Designing a nanobody against a Pseudomonas immunity protein

The target was a contact-dependent growth inhibition system immunity protein from Pseudomonas, or possibly one domain of it.

Target sequence: MEDLCRAIRQDICTSELLPIAVSELDKDVLIGFMNDAELLSGVCRLPLRYWKDNSLLAQKMLAILKRDEGLIAADSDAVGFSKALENNLCAVLLRLEC

Starting nanobody, numbered sequentially rather than by an antibody scheme: QVKLEESGGGLVQAGGSLRLSCAASGSISSNALIGWFRQAPGKEREFVADIELSDDDTYYADSVKGRFTIYRDNYKNTVYLQMNSLKPEDTAVYYCNALYINTVTQYWGQGTQVTVSS

Backbone model:
């Protein structure tokens, strides 16, 4: 978990690691090594091109945020990360699903 | 609150070039995508290219990669689409679009016709 959170935060090997990061968030949306929602905070800052290149993964990530909205709402840091990521995912899906 | 005005469309022979312009009036947030869609008669509107205003990151549909270039003027609210090596399949109405990411809100231009003759 520590190496995954660091790599995503630093945008290292993101094309290969993003599906793994989404899989971990599917298990626990608040997952982190140092802090709650650490992985989510890194993923929400990623350039949009990684989601544009994999729209199915973008759809999966959006579904996770909607499924777990109750857990996210109870965590003050995660609320902001989730909203930023949701906006990015919706923006990408609106562009590519015409 | 933004208005988009397209220009630069026209008739061109296959292999030719055109440059489309999208001038935006009003305030544009730096957290926005500005780009182009196109619609040929009897077809669904399709994505062509966009540019992210925060960092000038560009993205292209596969059908136009290597032939089209999107860029903006840093001192003007204008985004350009340089279209090279044009094909009859590129014939469509081209629409400028702005998407504000923070509100997930879109604005559309009126469109400009591009016709590529064989």
């Amino acid at each position: 978990m520590e190496d995954l959170c660091r790599a995503i935060r630093q945008d290292i090997c993101t094309s290969e690691l993003l599906p793994i990061a989404v899989s971990e968030l599917d298990k626990d949306v608040l997952i982190g090594f140092m802090n709650d929602a650490e992985l989510l905070s890194g993923v929400c800052r990623l350039p949009l091109r990684y989601w544009k290149d994999n729209s199915l993964l973008a759809q999966k990530m959006l579904a996770i945020l909607k499924r777990d909205e109750g857990l996210i709402a109870a965590d003050s840091d995660a609320v902001g990360f989730s909203k930023a990521l949701e906006n990015n995912l919706c923006a990408v899906l609106l562009r590519l699903e015409c | 609150q933004v208005k988009l005005e397209e220009s630069g469309g026209g008739l061109v022979q296959a292999g030719g070039s055109l440059r489309l312009s999208c001038a935006a009036s009003g305030s544009i947030s730096s957290n926005a995508l500005i780009g182009w869609f196109r619609q040929a008669p009897g077809k669904e509107r399709e994505f062509v290219a966009d540019i992210e205003l925060s960092d000038d990151d560009t993205y292209y549909a596969d059908s136009v990669k290597g032939r089209f270039t999107i860029y903006r003027d840093n001192y003007k609210n204008t985004v350009y689409l340089q279209m090279n090596s044009l094909k009859p399949e590129d014939t469509a109405v081209y629409y400028c679009n702005a998407l504000y990411i923070n509100t997930v809100t879109q604005y559309w231009g009126q469109g400009t016709q591009v016709t590529v003759s064989s």

Every structure and binding outcome here was computed, and none was measured.

The first mutant carried Asn102→His and Val104→Met in CDR3, and was a poorer predicted binder than the starting nanobody. Position 102 lost its backbone hydrogen bond to the target's Asn87. Val104 had rested against target Asn87 and Cys90, whereas methionine reached Cys90, Ala91 and Leu94, and the nanobody shifted. Loosening the hold on Asn87 may have been the cost. The starting design remained the template, the best design so far and the basis for the next mutant.

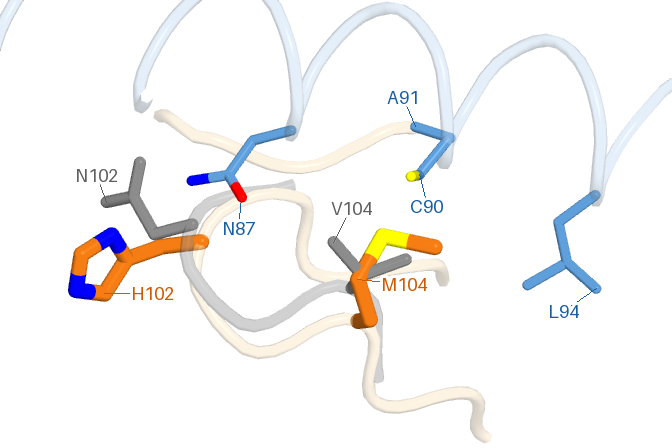
Val104→Met and Asn102→His near target Asn87, Cys90, Ala91 and Leu94, with old side chains gray, new ones orange and target residues blue. Here and below, any dashes link polar atoms that lie close in one sampled model; the text goes by what most predictions agree on, which may be fewer bonds.

Ile34→Val in CDR1 with Glu52→Gln in CDR2 was expected to hurt binding greatly. Ile34 had only grazed the target's Arg95, while Glu52 had lain against its Leu48. The mutant could not be placed reliably on the target, and these modest contacts did not explain so large a loss.

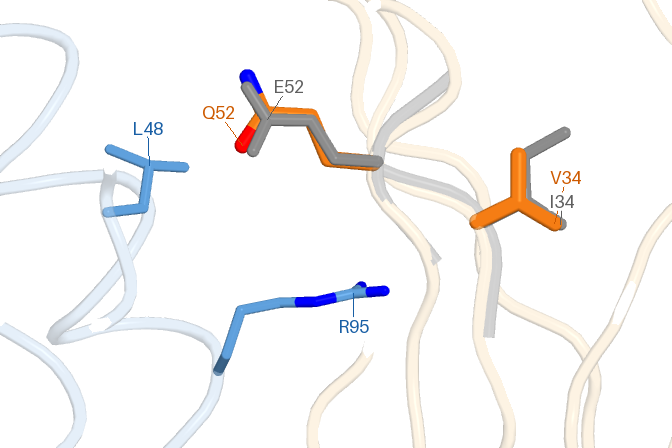
Glu52→Gln and Ile34→Val overlaid on the template complex, near target Leu48 and Arg95.

With Leu33→Asp and Ile34→Trp, both in CDR1, predicted binding was sharply reduced, and no dependable complex emerged. Leu33 had sat against the target's Leu48 and Arg95. Aspartate might seem a good partner for arginine, but it would also put a charge beside nonpolar Leu48. The bulky tryptophan could equally have disturbed the loop.

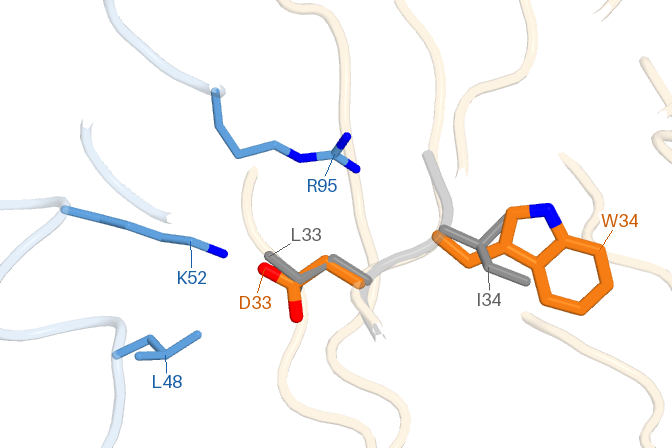
Leu33→Asp and Ile34→Trp overlaid on the template complex, near target Leu48, Lys52 and Arg95.

Tyr59→Asn in CDR2 and Leu99→Trp in CDR3 made a far poorer predicted binder, with no settled orientation. Tyr59 had hydrogen-bonded to the target's Asp53 and Lys52 backbone, which a shorter asparagine might not reach. Leu99 had fitted against helical target residues Ala91, Leu94 and Arg95, where tryptophan was perhaps too large.

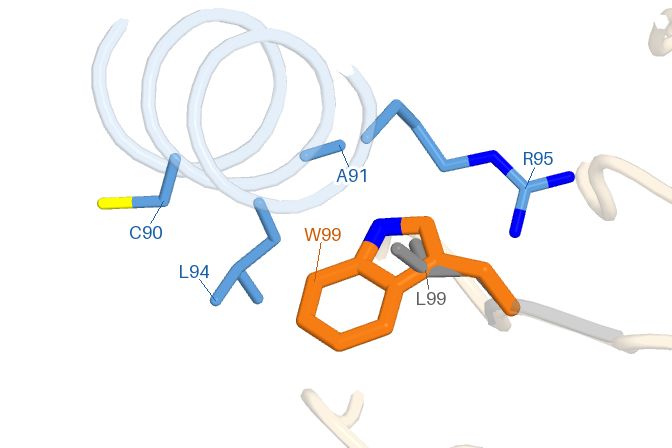
Leu99→Trp overlaid on the template complex, near target Cys90, Ala91, Leu94 and Arg95.

Asp50→Gln in CDR2 with Ile101→Asn in CDR3 was predicted to diminish binding severely. Asp50 had formed salt bridges to the target's Lys52 and Arg95, and Ile101 had leaned on its Asn87 and Ala91. The mutant's placement was uncertain, but neutral amides would supply neither the charge of aspartate nor the nonpolar surface of isoleucine.

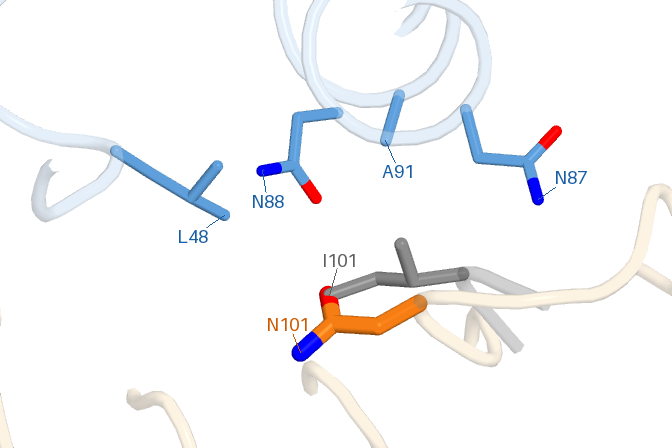
Ile101→Asn overlaid on the template complex, near target Leu48, Asn87, Asn88 and Ala91.

Asp55→Met in CDR2 with Tyr100→Asp in CDR3 was expected to enhance affinity. Asp55 had lacked a consistent partner, whereas methionine reached the target's Pro47, whose ring suits a flexible, nonpolar side chain. Position 100 made no lasting contact before or after. Elsewhere, binder Glu52 gained a hydrogen bond to the target's Leu48 backbone, and Asp57 and Gln106 settled against target Arg49 and Leu94, respectively. Methionine offered the more visible explanation, though neither change was tested alone. Both entered the template.

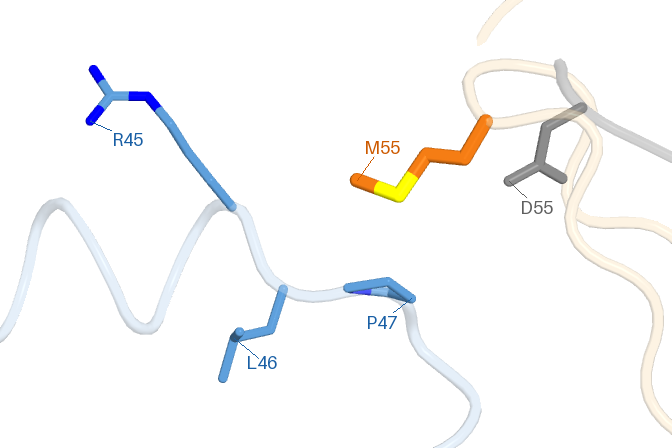
Asp55→Met near target Arg45, Leu46 and Pro47.

Leu33→Ile with Asp57→Gln in CDR2 was a much poorer predicted binder than this new template, and gave no trustworthy complex. Glutamine could not keep Asp57's salt bridge to the target's Arg49. Isoleucine, branching closer to the backbone than leucine, may also have fitted less well against target Leu48 and Arg95.

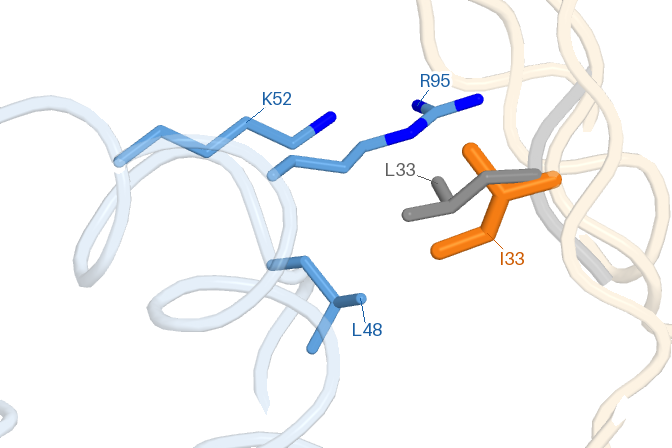
Leu33→Ile overlaid on the template complex, near target Leu48, Lys52 and Arg95.

The reversal Met55→Asp, together with Ile101→Leu, was expected to reduce affinity. Position 55 let go of the target's Pro47, and binder Asp57 no longer nestled against target Arg49. Leu101 exchanged isoleucine's packing against target Asn87 for a backbone hydrogen bond to it and contact with Leu48. The losses in CDR2 may have outweighed anything leucine added.

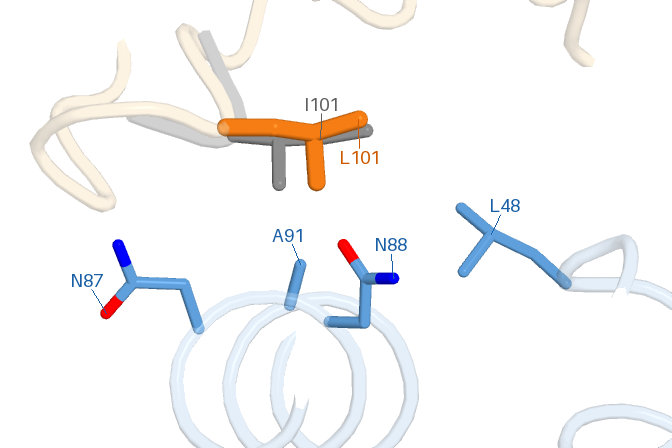
Ile101→Leu near target Leu48, Asn87, Asn88 and Ala91.

After Tyr59→Asp and Val104→Ile, predicted binding was improved. Tyr59 had lain across the target's Arg49, Lys52 and Asp53, hydrogen-bonding to the last. Aspartate kept the Arg49 contact and formed a salt bridge with Lys52, a plausible match for this basic patch. Ile104, a carbon larger than valine, retained target Asn87 and Cys90 and added Ala91. Other contacts rearranged: binder Met55 reached target Arg45, for example, while Asn102 lost its backbone hydrogen bond to target Asn87. Either change could have been responsible, and both were carried forward.

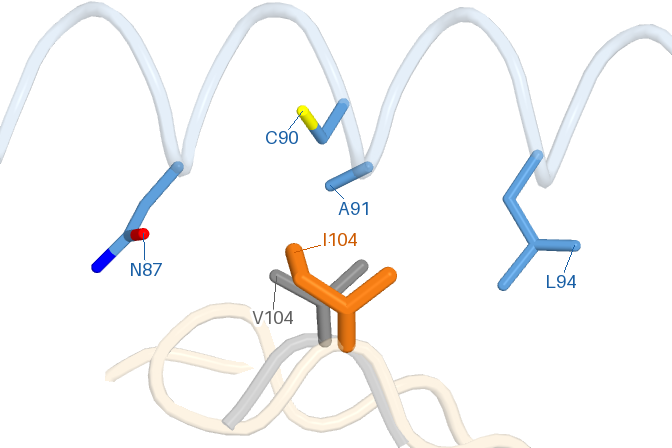
Val104→Ile near target Asn87, Cys90, Ala91 and Leu94.

Asp50→Tyr and Met55→Ile were expected to hurt badly, and left the binding mode unresolved. Tyrosine put a large neutral ring where a carboxylate had bridged the target's Lys52 and Arg95. Isoleucine probably lacked the reach that had let methionine lie along target Arg45, Leu46 and Pro47.

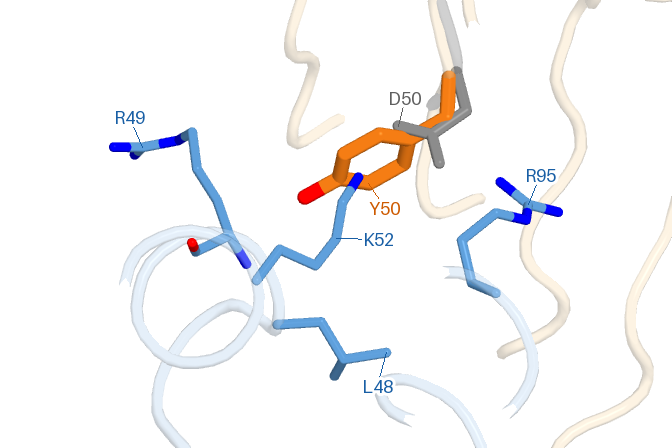
Asp50→Tyr overlaid on the template complex, near target Leu48, Arg49, Lys52 and Arg95.

Ile101→Ala with Asn102→Asp was predicted to diminish binding greatly. Ile101 had spanned the target's Leu48, Asn87 and Ala91, but alanine kept only Leu48. Position 102 merely brushed target Asn87 in either form. Despite some new contacts, including a hydrogen bond from binder Asn31 to target Asn88, Leu33, Phe37 and Met55 lost their packing against target Arg95, Cys98 and Arg45, respectively. Shrinking position 101 may have unsettled the wider interface.

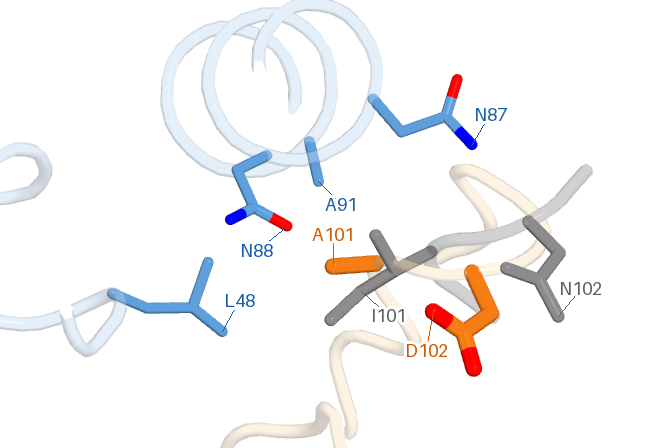
Ile101→Ala and Asn102→Asp near target Leu48, Asn87, Asn88 and Ala91.

Glu52→Gln with Leu99→Ile was predicted to boost binding. Their own partners were unchanged: Gln52 still touched the target's Leu48 and hydrogen-bonded to its backbone, and Ile99 still met target Ala91, Leu94 and Arg95. However, Arg95 gained a backbone hydrogen bond from binder Leu33 and renewed packing from Asp50, suggesting a snugger fit around it. Both changes joined the template. Glu52→Gln had earlier accompanied a large loss, which therefore probably reflected Ile34→Val or the older background.

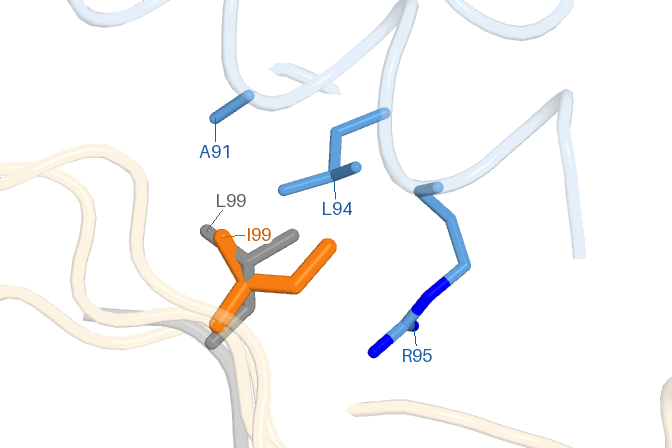
Leu99→Ile near target Ala91, Leu94 and Arg95.

Leu33→Ala and Ile104→Phe produced a far poorer predicted binder that could not be positioned with confidence. Alanine removed most of the side chain that had met the target's Leu48 and Arg95. Phenylalanine may have been too bulky for the helix surface at target Asn87, Cys90 and Ala91, where isoleucine had fitted.

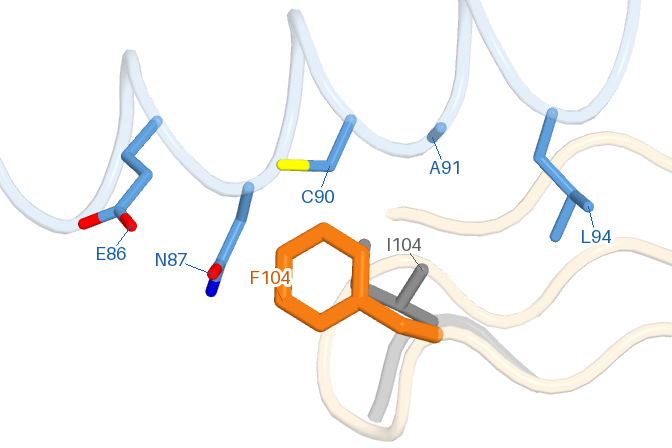
Ile104→Phe overlaid on the template complex, near target Glu86, Asn87, Cys90, Ala91 and Leu94.

With Ala32→Ser in CDR1 and Ile101→Leu, predicted binding was reduced. Position 32 had no stable target partner either way. Leu101 again touched the target's Leu48 and made a backbone hydrogen bond to Asn87, but both it and binder Ile104 lost target Ala91. Leucine had now appeared in two weaker predicted binders, suggesting that isoleucine's shape suited this site better.

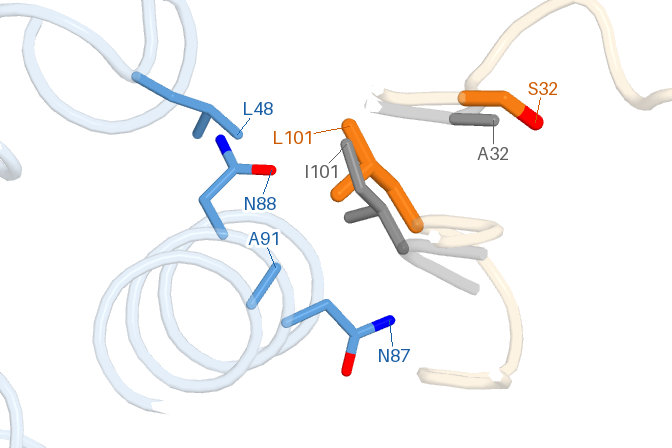
Ile101→Leu and Ala32→Ser, shown with target Leu48, Asn87, Asn88 and Ala91.

Leu33→Val with Asp59→Ser was expected to reduce affinity steeply. Valine only skimmed the target's Leu48, Lys52 and Arg95, and the backbone hydrogen bond to Arg95 disappeared. Serine gave up the salt bridge to Lys52 and scarcely reached target Arg49. Binder Phe37 and Met55 also lost contacts, as though the smaller side chains had loosened the whole fit.

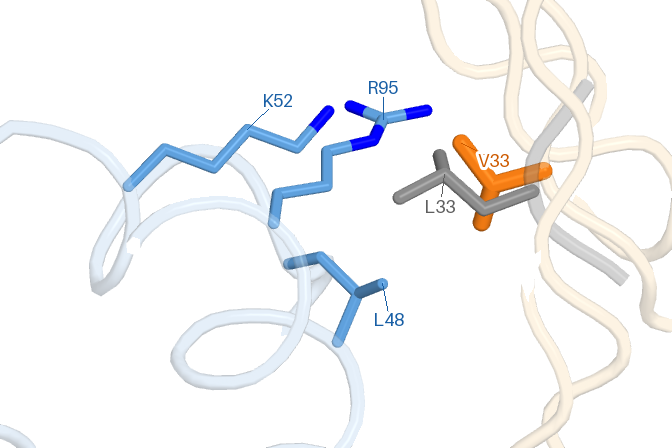
Leu33→Val near target Leu48, Lys52 and Arg95.

Leu33→Pro and Asn102→Lys were expected to hurt severely, and yielded no convincing complex. Proline constrains the backbone and lacks an amide hydrogen, so it may have disrupted both Leu33's packing and its hydrogen bond to the target's Arg95. Asn102 had made little contact, although lysine added positive charge near a largely basic site.

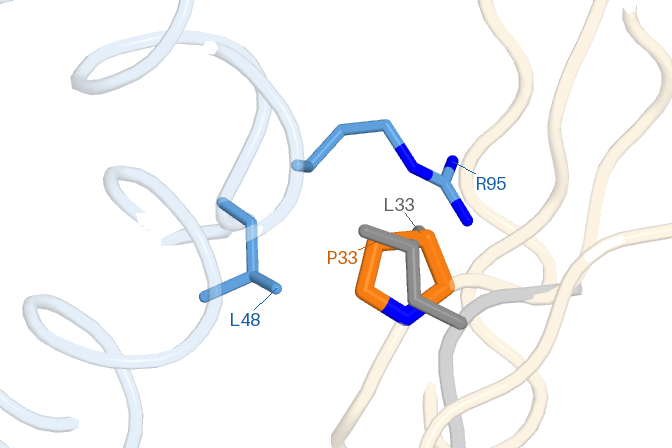
Leu33→Pro overlaid on the template complex, near target Leu48 and Arg95.

For Asn97→Arg with Ile101→Asn, both in CDR3, predicted binding was greatly reduced. Asn97 had hydrogen-bonded to the target's Arg95, whereas arginine found no regular partner, perhaps because of its size or like charge. Asn101 kept target Leu48 and hydrogen-bonded to Asn88, but left Asn87 and Ala91. Binder Leu33 also lost its hold on target Leu48 and Arg95.

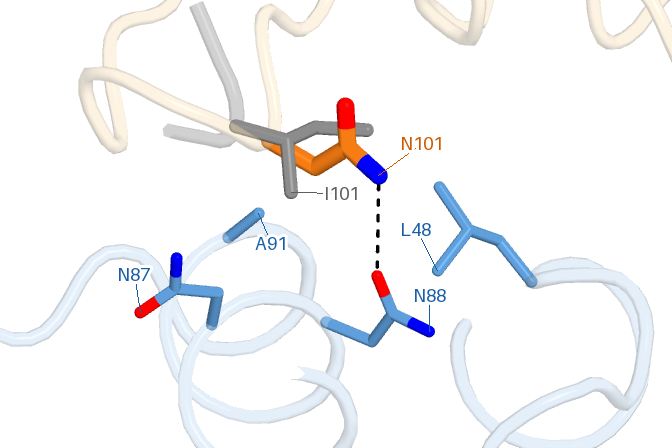
Ile101→Asn near target Leu48, Asn87, Asn88 and Ala91.

Leu33→Gln with Asp57→Phe gave a much poorer predicted binder, whose orientation was unreliable. Asp57 had rested against the target's Pro47 and formed a salt bridge with Arg49, a bond unavailable to phenylalanine. Glutamine would bring a polar group to the spot where leucine had covered target Leu48. Either could account for the loss.

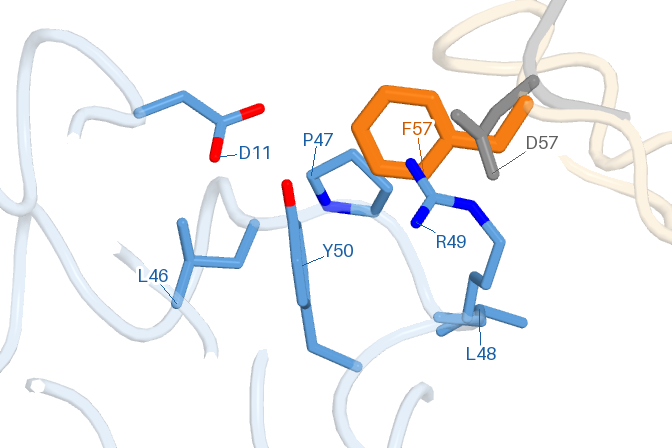
Asp57→Phe overlaid on the template complex, near target residues including Pro47, Leu48 and Arg49.

The best design overall carried Glu52→Gln, Asp55→Met, Tyr59→Asp, Leu99→Ile, Tyr100→Asp and Val104→Ile. It was a far better predicted binder than the starting nanobody, with a confidently modelled interface.

Final sequence: QVKLEESGGGLVQAGGSLRLSCAASGSISSNALIGWFRQAPGKEREFVADIQLSMDDTDYADSVKGRFTIYRDNYKNTVYLQMNSLKPEDTAVYYCNAIDINTITQYWGQGTQVTVSS

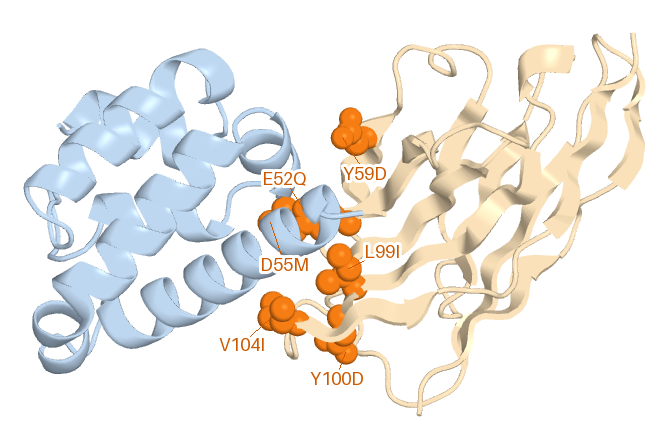
The whole final complex, with the target pale blue, the binder pale orange and side chains that differ from the start as orange spheres.

Because changes came in pairs, the preferences at single positions remained inferences. Against the target's basic residues, the predictions favored aspartates: binder Asp50 bridging Lys52 and Arg95, Asp57 pairing with Arg49, and Asp59 pairing with Lys52 despite the nearby target Asp53. Target Arg95 appeared central, also engaging binder Leu33, Phe37, Asn97 and Ile99. Acid was not needed everywhere, since the best design had neutral Gln52 at target Leu48 and long, nonpolar Met55 along target Arg45 to Pro47.

The predictions also favored medium-sized aliphatic side chains of particular shapes: leucine at binder position 33, against target Leu48 and Arg95, and isoleucines at 99, 101 and 104, along the helical stretch from target Asn87 to Arg95. They argued against replacing Leu33, even with isoleucine or valine, against removing the charge at 50 or 57, and against arginine at 97. Also disfavored were alanine, asparagine or leucine at 101, tryptophan at 99, and methionine or phenylalanine at 104.